The target is a bacterial 4-oxalocrotonate tautomerase domain-containing protein.

Target sequence: MPVFQAHLPADRFTSEQKRALGAALPQALNDALGIPAEDQFVTINTHSPDELFLDPSYGDVQRTQDAVIITVLFTAERPLADKRALVQAIAENASVALGIGENDVFIALVPVPRENFSFGHGRLQLAPDVPLA

Starting nanobody, numbered sequentially along the chain: QVQLVESGGGLVQAEGSLRLSCLVSGDVDDIKSMGWYRQAPGKQREFVARINFKGDTIYADSVRGRFTISKDNSKKTLYLQMGSLQPEDTAVYYCRLLASEIYWGQGTQVTVSS

All structures and binding effects here are computed, so however plausible, they remain unmeasured predictions.

## Trial 1: CDR1 and CDR2

What does Lys32→Arg/Lys54→Asn do to the starting nanobody? Predicted affinity increases. Arg32 keeps lysine's salt bridge to target Asp82 and its packing against Ala85, while Asn54 gives up a hydrogen bond to target Asn30. Nearby, binder Asn52 switches its hydrogen bond from the backbone of target Asp31 to the side chain. Binder Phe53 leaves target Leu33, and binder Asp56 no longer sits close to the like-charged Asp31. Relief of that repulsion may help, but neither mutation can be credited alone. This design becomes the baseline.

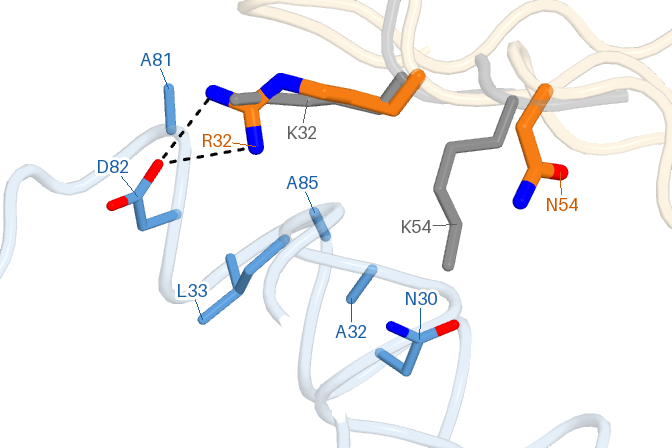
Lys32→Arg/Lys54→Asn near target Asn30, Asp82 and Ala85, with old side chains gray, new ones orange and target residues blue. Dashes in these pictures mark polar contacts in a single prediction; the text goes by what most predictions agree on, which may be fewer bonds.

## Trial 2: Position 102

How does Ile102→Lys in CDR3 fare? It is predicted to bind much more weakly. Isoleucine packs against target Gln88, whereas lysine makes a backbone hydrogen bond with it and salt bridges to target Glu92 and Glu102. However, the pose shifts: binder Tyr37 loses its hold on Glu102, and binder Phe47 stops packing on Glu92. The new charge pairs apparently cost more in framework contacts than they return. Ile102 stays.

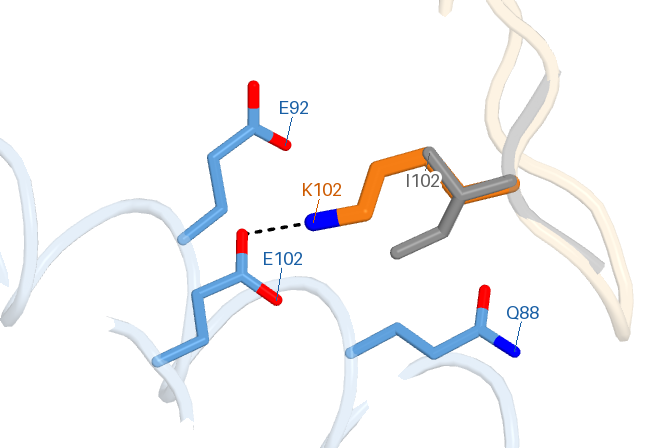
Ile102→Lys with target Gln88, Glu92 and Glu102, the two models superimposed.

## Trial 3: Positions 29, 56 and 58

What follows from Asp29→Ser/Asp56→Asn/Ile58→Leu? The modelled interface improves. In CDR2, Leu58 keeps isoleucine's packing on target Asn93 and Val96 and also reaches Glu92. Asn56 brushes target Gln27 and Asn30, where aspartate had no stable contact, and CDR1 position 29 makes none before or after. A better-shaped hydrophobic side chain could explain the gain, as could less negative charge facing an acidic surface. All three mutations enter the baseline.

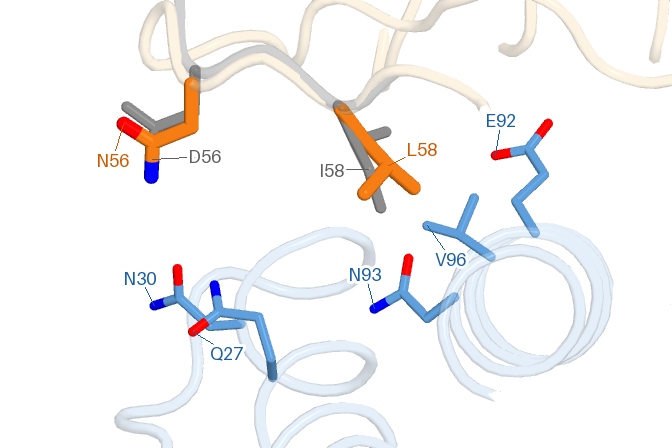
Asp56→Asn/Ile58→Leu with target Gln27, Asn30, Glu92, Asn93 and Val96.

## Trial 4: Position 100

Does Ser100→Arg in CDR3 make a difference? It is predicted to be tolerated, with essentially no change. Both residues hydrogen-bond to target Arg84 through their own backbone, which probably explains why the side chain matters little here. The baseline keeps serine.

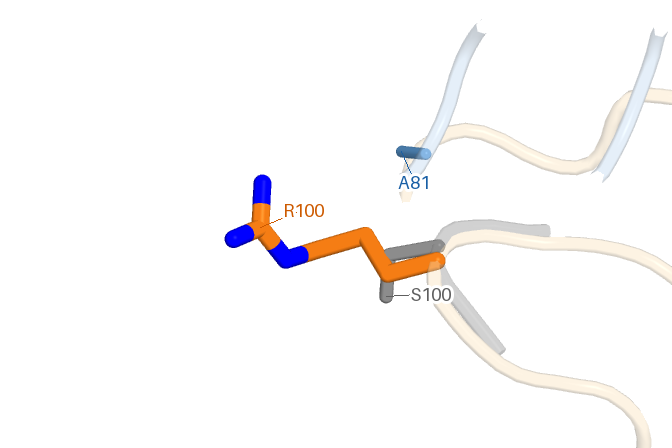
Ser100→Arg beside target Ala81.

## Trial 5: Position 50

What happens with Arg50→Gln in CDR2? Predicted affinity decreases sharply. Arg50 packs on target Asp31, forms salt bridges with Asp31 and Glu92, and hydrogen-bonds to Asn93. With glutamine, the nanobody cannot be placed reliably on the target. A shorter, neutral side chain presumably cannot tie these acidic residues together. Arg50 remains.

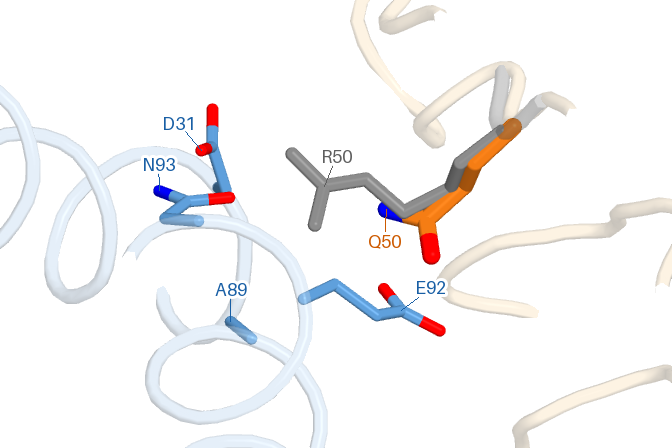
Arg50→Gln overlaid on the baseline pose, with target Asp31, Glu92 and Asn93.

## Trial 6: CDR2 and CDR3

How does the binder respond to Asn56→Asp/Leu58→Gly/Ile102→Glu? The modelled interface deteriorates severely. The nanobody adopts a different pose, in which Asp56 pairs with target Arg12, Gly58 grazes target Asp66, and the new glutamate finds no lasting partner. The packing of Leu58 and Ile102 is gone. Losing those hydrophobic side chains while adding negative charge plausibly disfavors the original site. The baseline is unchanged.

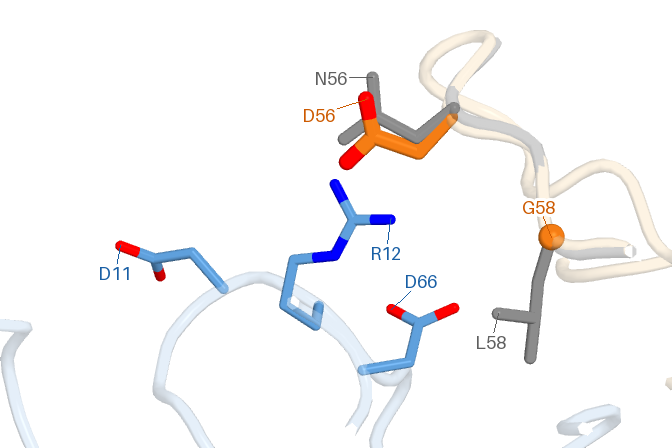
Asn56→Asp/Leu58→Gly with target Asp11, Arg12 and Asp66, the two models superimposed.

## Trial 7: Position 58

What does Leu58→Gly do by itself? It is predicted to be highly damaging. Leucine lies against target Glu92, Asn93 and Val96, and glycine, with no side chain, makes no persistent contact. Covering this stretch of helix appears important, and its loss alone could account for much of the previous result. Leu58 is retained.

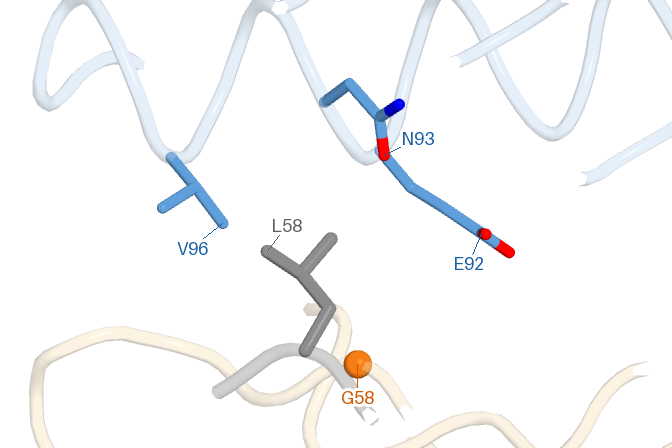
Leu58→Gly opposite target Glu92, Asn93 and Val96.

## Trial 8: Positions 59 and 98

What is the effect of Tyr59→Gln/Leu98→His? The variant is predicted to bind far more weakly. Either residue at CDR2 position 59 only skims target Val96. In CDR3, His98 packs on target Ala85 and Gln88 as leucine does, but binder Ser100 loses its bond to Arg84 and binder Ile102 comes away from Gln88. Binder Phe53 gains packing on target Gly34. A rigid, polar ring may unsettle CDR3, although the change at 59 could contribute. Neither mutation is kept.

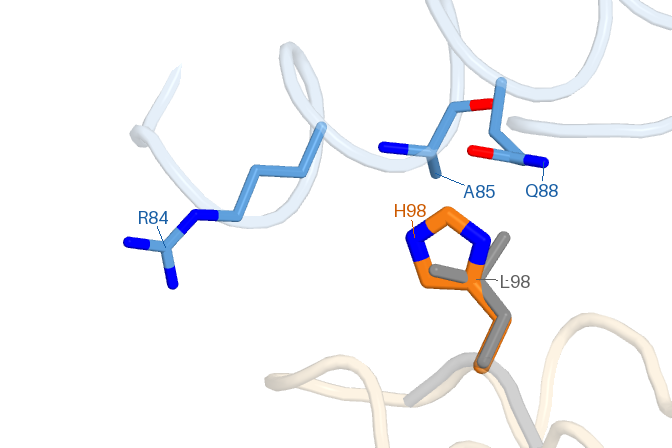
Leu98→His with target Arg84, Ala85 and Gln88.

## Trial 9: Positions 53 and 102

Where does Phe53→Tyr/Ile102→Glu lead? Predicted affinity decreases. Phe53 lightly touches target Asn30, Asp31 and Gly34, while Tyr53 hydrogen-bonds to the Gly34 backbone. The glutamate replaces isoleucine's packing on target Gln88 with a hydrogen bond, and binder Arg96 loses its own bond to Gln88. That exchange, which also brings an acid toward an acidic surface, is a possible cause. The baseline stands.

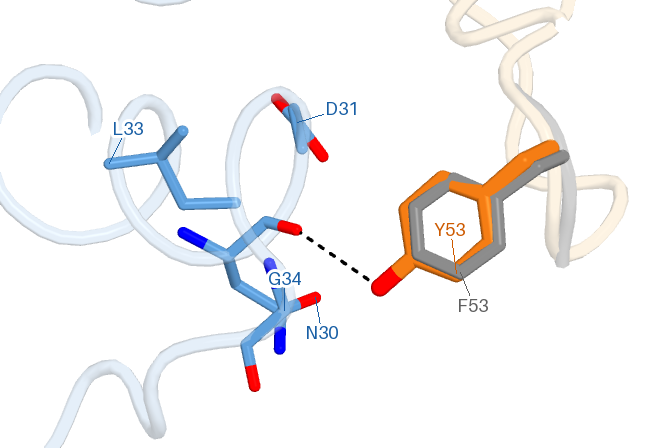
Phe53→Tyr near target Asn30, Asp31, Leu33 and Gly34.

## Trial 10: Position 52

What comes of Asn52→Phe in CDR2? The mutation is predicted to be very damaging. Asn52 packs against target Asp31 and hydrogen-bonds to it, whereas the phenylalanine variant has no dependable pose. The ring cannot donate that bond and may also crowd the place where binder Arg50 meets Asp31. Asparagine stays.

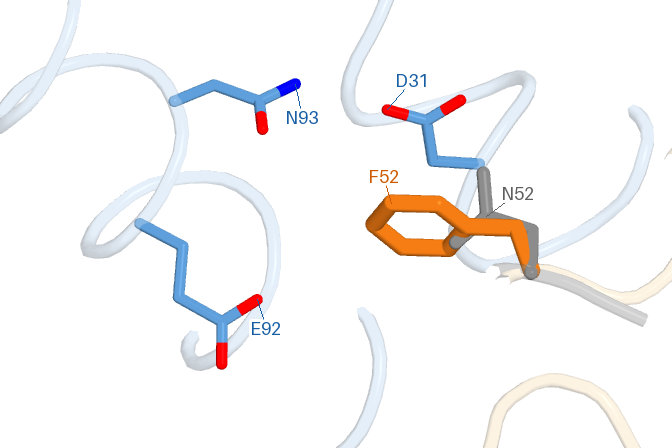
Asn52→Phe with target Asp31, Glu92 and Asn93.

## Trial 11: Positions 54, 98 and 100

How does Asn54→Tyr/Leu98→Gln/Ser100→Asp compare with the baseline? The modelled interface deteriorates greatly. Tyr54 packs on target Asn30 and Gly34, where asparagine only grazed Asn30. Gln98 keeps contact with target Ala85 but not Gln88, and Asp100 loses the backbone bond to target Arg84, merely brushing Ala81. Binder Tyr37 gains a hydrogen bond to Gln88, but binder Ile102 and Gln44 stop packing on Gln88 and Asn103, respectively. A loosened CDR3 seems to outweigh the additions, and none of the mutations is adopted.

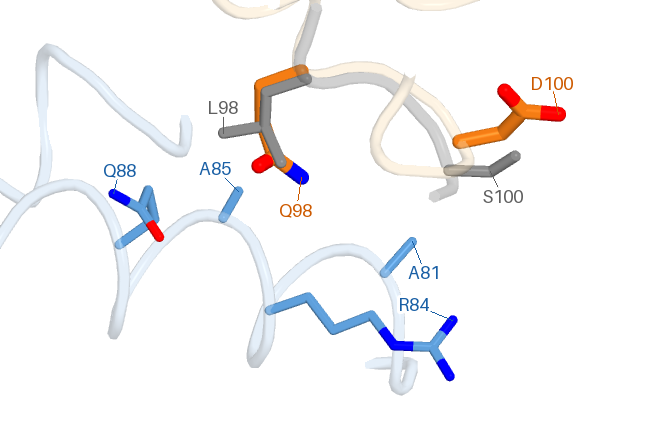
Leu98→Gln/Ser100→Asp with target Ala81, Arg84, Ala85 and Gln88.

## Trial 12: Positions 50 and 52

What does Arg50→Met/Asn52→Tyr do in CDR2? Predicted affinity decreases steeply. No trustworthy pose emerges once both of these partners of target Asp31 are replaced. Methionine is long but uncharged, and tyrosine is much bulkier than asparagine. The result agrees with the single mutations at these positions, and the baseline carries on.

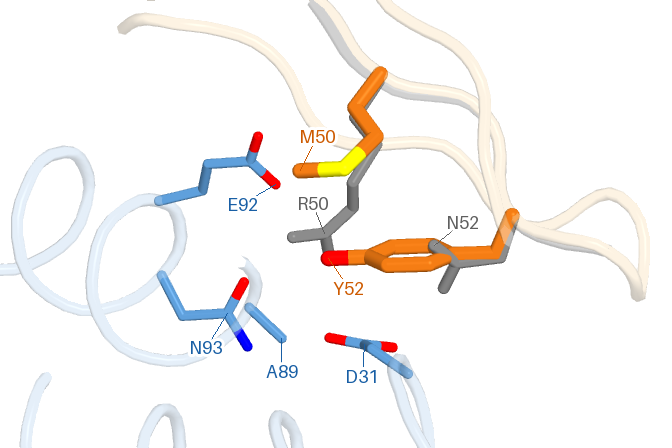
Arg50→Met/Asn52→Tyr overlaid on the baseline pose, with target Asp31, Glu92 and Asn93.

## Trial 13: Position 98

How does Leu98→Val in CDR3 turn out? It is predicted to be advantageous. Valine packs on target Ala85 and Gln88 just as leucine does, and framework Gln44 loses its packing on target Asn103, so the contacts do not explain the gain. A compact, β-branched side chain may sit more comfortably against the helix or steady the binder's backbone. Val98 joins the baseline.

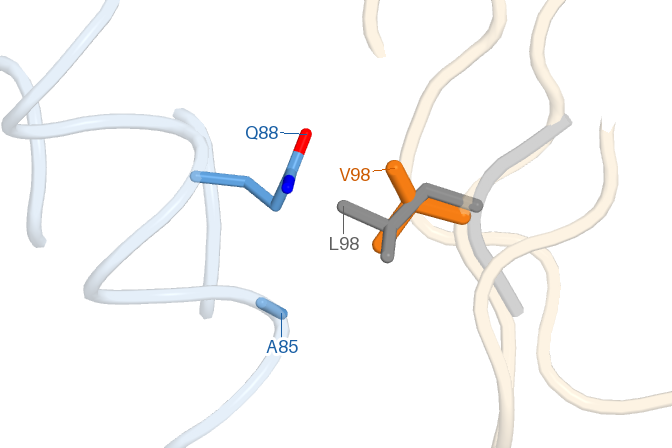
Leu98→Val against target Ala85 and Gln88.

## Trial 14: Positions 30, 53 and 54

What changes with Asp30→Leu/Phe53→Tyr/Asn54→Asp? Predicted affinity stays about level. Binder position 30 has no stable contact either way, both rings at 53 pack on target Gly34, and both residues at 54 just touch target Asn30. Binder Gln44 regains its packing on Asn103. These loop positions seem permissive, which points to Ile102→Glu as the likelier problem in trial 9. The baseline is left as it is.

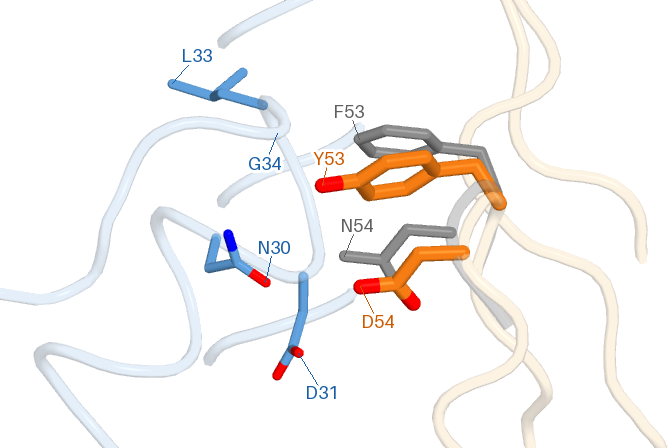
Phe53→Tyr/Asn54→Asp near target Asn30, Asp31, Leu33 and Gly34.

## Trial 15: Positions 50, 59 and 98

What results from Arg50→Lys/Tyr59→Arg/Val98→Tyr? This variant is predicted to bind much more weakly. Its pose is too uncertain to assign contacts. Lysine preserves the charge but lacks the broad guanidinium group with which arginine spans target Asp31 and Glu92. Tyr98 may also be too large against target Ala85, and Arg59 replaces a marginal contact with target Val96, so lysine cannot be blamed alone. None is carried forward.

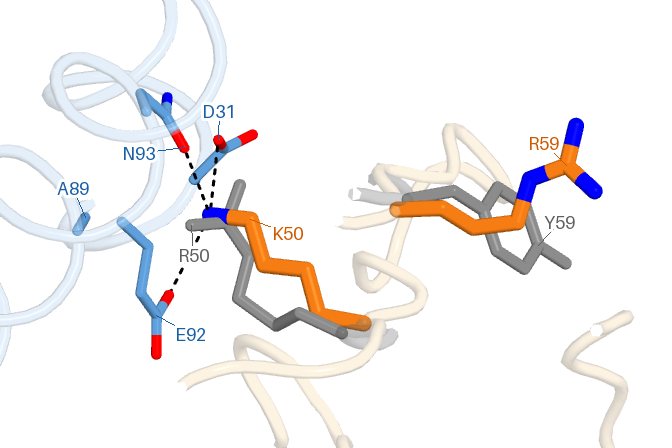
Arg50→Lys/Tyr59→Arg overlaid on the baseline pose, with target Asp31, Glu92 and Asn93.

## Trial 16: Positions 30 and 98

How does Asp30→Met/Val98→Ser affect the design? The modelled interface deteriorates markedly. Binder position 30 again makes no lasting contact. Ser98 trades valine's packing on target Ala85 and Gln88 for a hydrogen bond to Gln88, while binder Arg96 and Gln44 gain packing on Gln88 and Asn103, respectively. The loss of nonpolar cover at 98 is the likelier cause, suggesting that small size is not enough. The baseline holds.

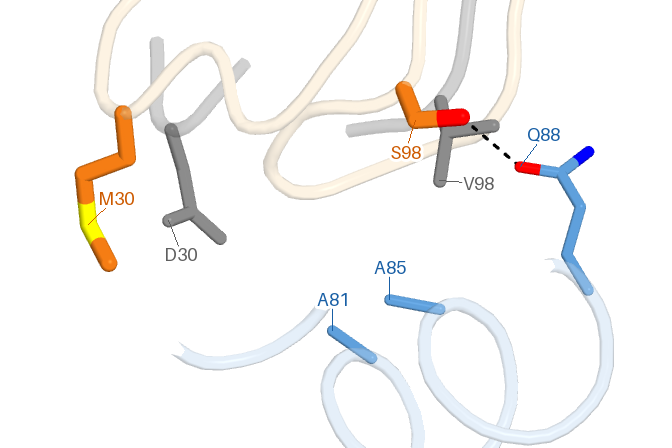
Asp30→Met/Val98→Ser with target Ala81, Ala85 and Gln88.

## Trial 17: Positions 53 and 58

What does Phe53→Met/Leu58→Arg bring to CDR2? The pair is predicted to be severely damaging. The baseline rests Phe53 on target Gly34 and Leu58 on target Glu92, Asn93 and Val96, but the variant cannot be positioned with confidence. A long, charged side chain probably suits the Val96 patch poorly, despite the nearby glutamate, though methionine may share the responsibility. Neither mutation is kept.

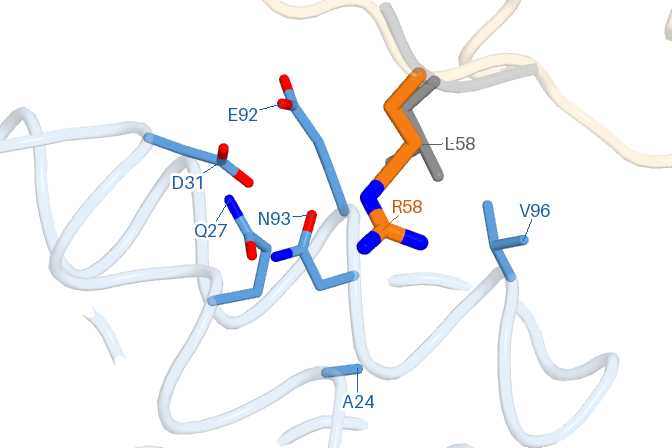
Leu58→Arg with target Asp31, Glu92, Asn93 and Val96.

## What the target wants

The best design comes from trial 13 and carries Asp29→Ser/Lys32→Arg/Lys54→Asn/Asp56→Asn/Ile58→Leu/Leu98→Val. Its interface is modelled with confidence, and it is predicted to bind far more tightly than the starting nanobody.

Final sequence: QVQLVESGGGLVQAEGSLRLSCLVSGDVSDIRSMGWYRQAPGKQREFVARINFNGNTLYADSVRGRFTISKDNSKKTLYLQMGSLQPEDTAVYYCRLVASEIYWGQGTQVTVSS

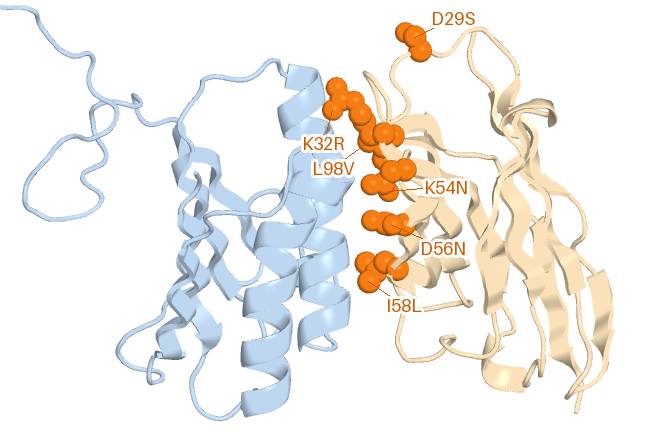
The final complex, with the target pale blue, the binder pale orange and side chains that differ from the start as orange spheres.

The predictions favor a precise polar anchor on the target's acidic helical face: arginine at binder position 50, bridging target Asp31 and Glu92, and asparagine at 52, bonding to Asp31. Binder Arg32 pairs with target Asp82, and binder Arg96 engages Gln88 and Glu92. In the framework, Tyr37 holds target Glu92 and Glu102, and Phe47 covers Glu92 and Val96, although neither these two nor Arg96 is tested by mutation.

Around that anchor, the predictions favor aliphatic side chains: leucine at binder position 58 against target Glu92, Asn93 and Val96, valine at 98 against Ala85 and Gln88, and isoleucine at 102 against Gln88. Binder positions 30, 53, 54 and 100 appear to allow some variation, with Ser100 contributing through its backbone.

They disfavor replacing Arg50, putting an aromatic ring at 52, removing the side chain at 58 and adding charge at 102. Polar or bulky residues at 98 and arginine at 58 also look unfavorable, though they appear only alongside other mutations. On this surface, a new hydrogen bond or salt bridge is not predicted to pay when it displaces existing packing.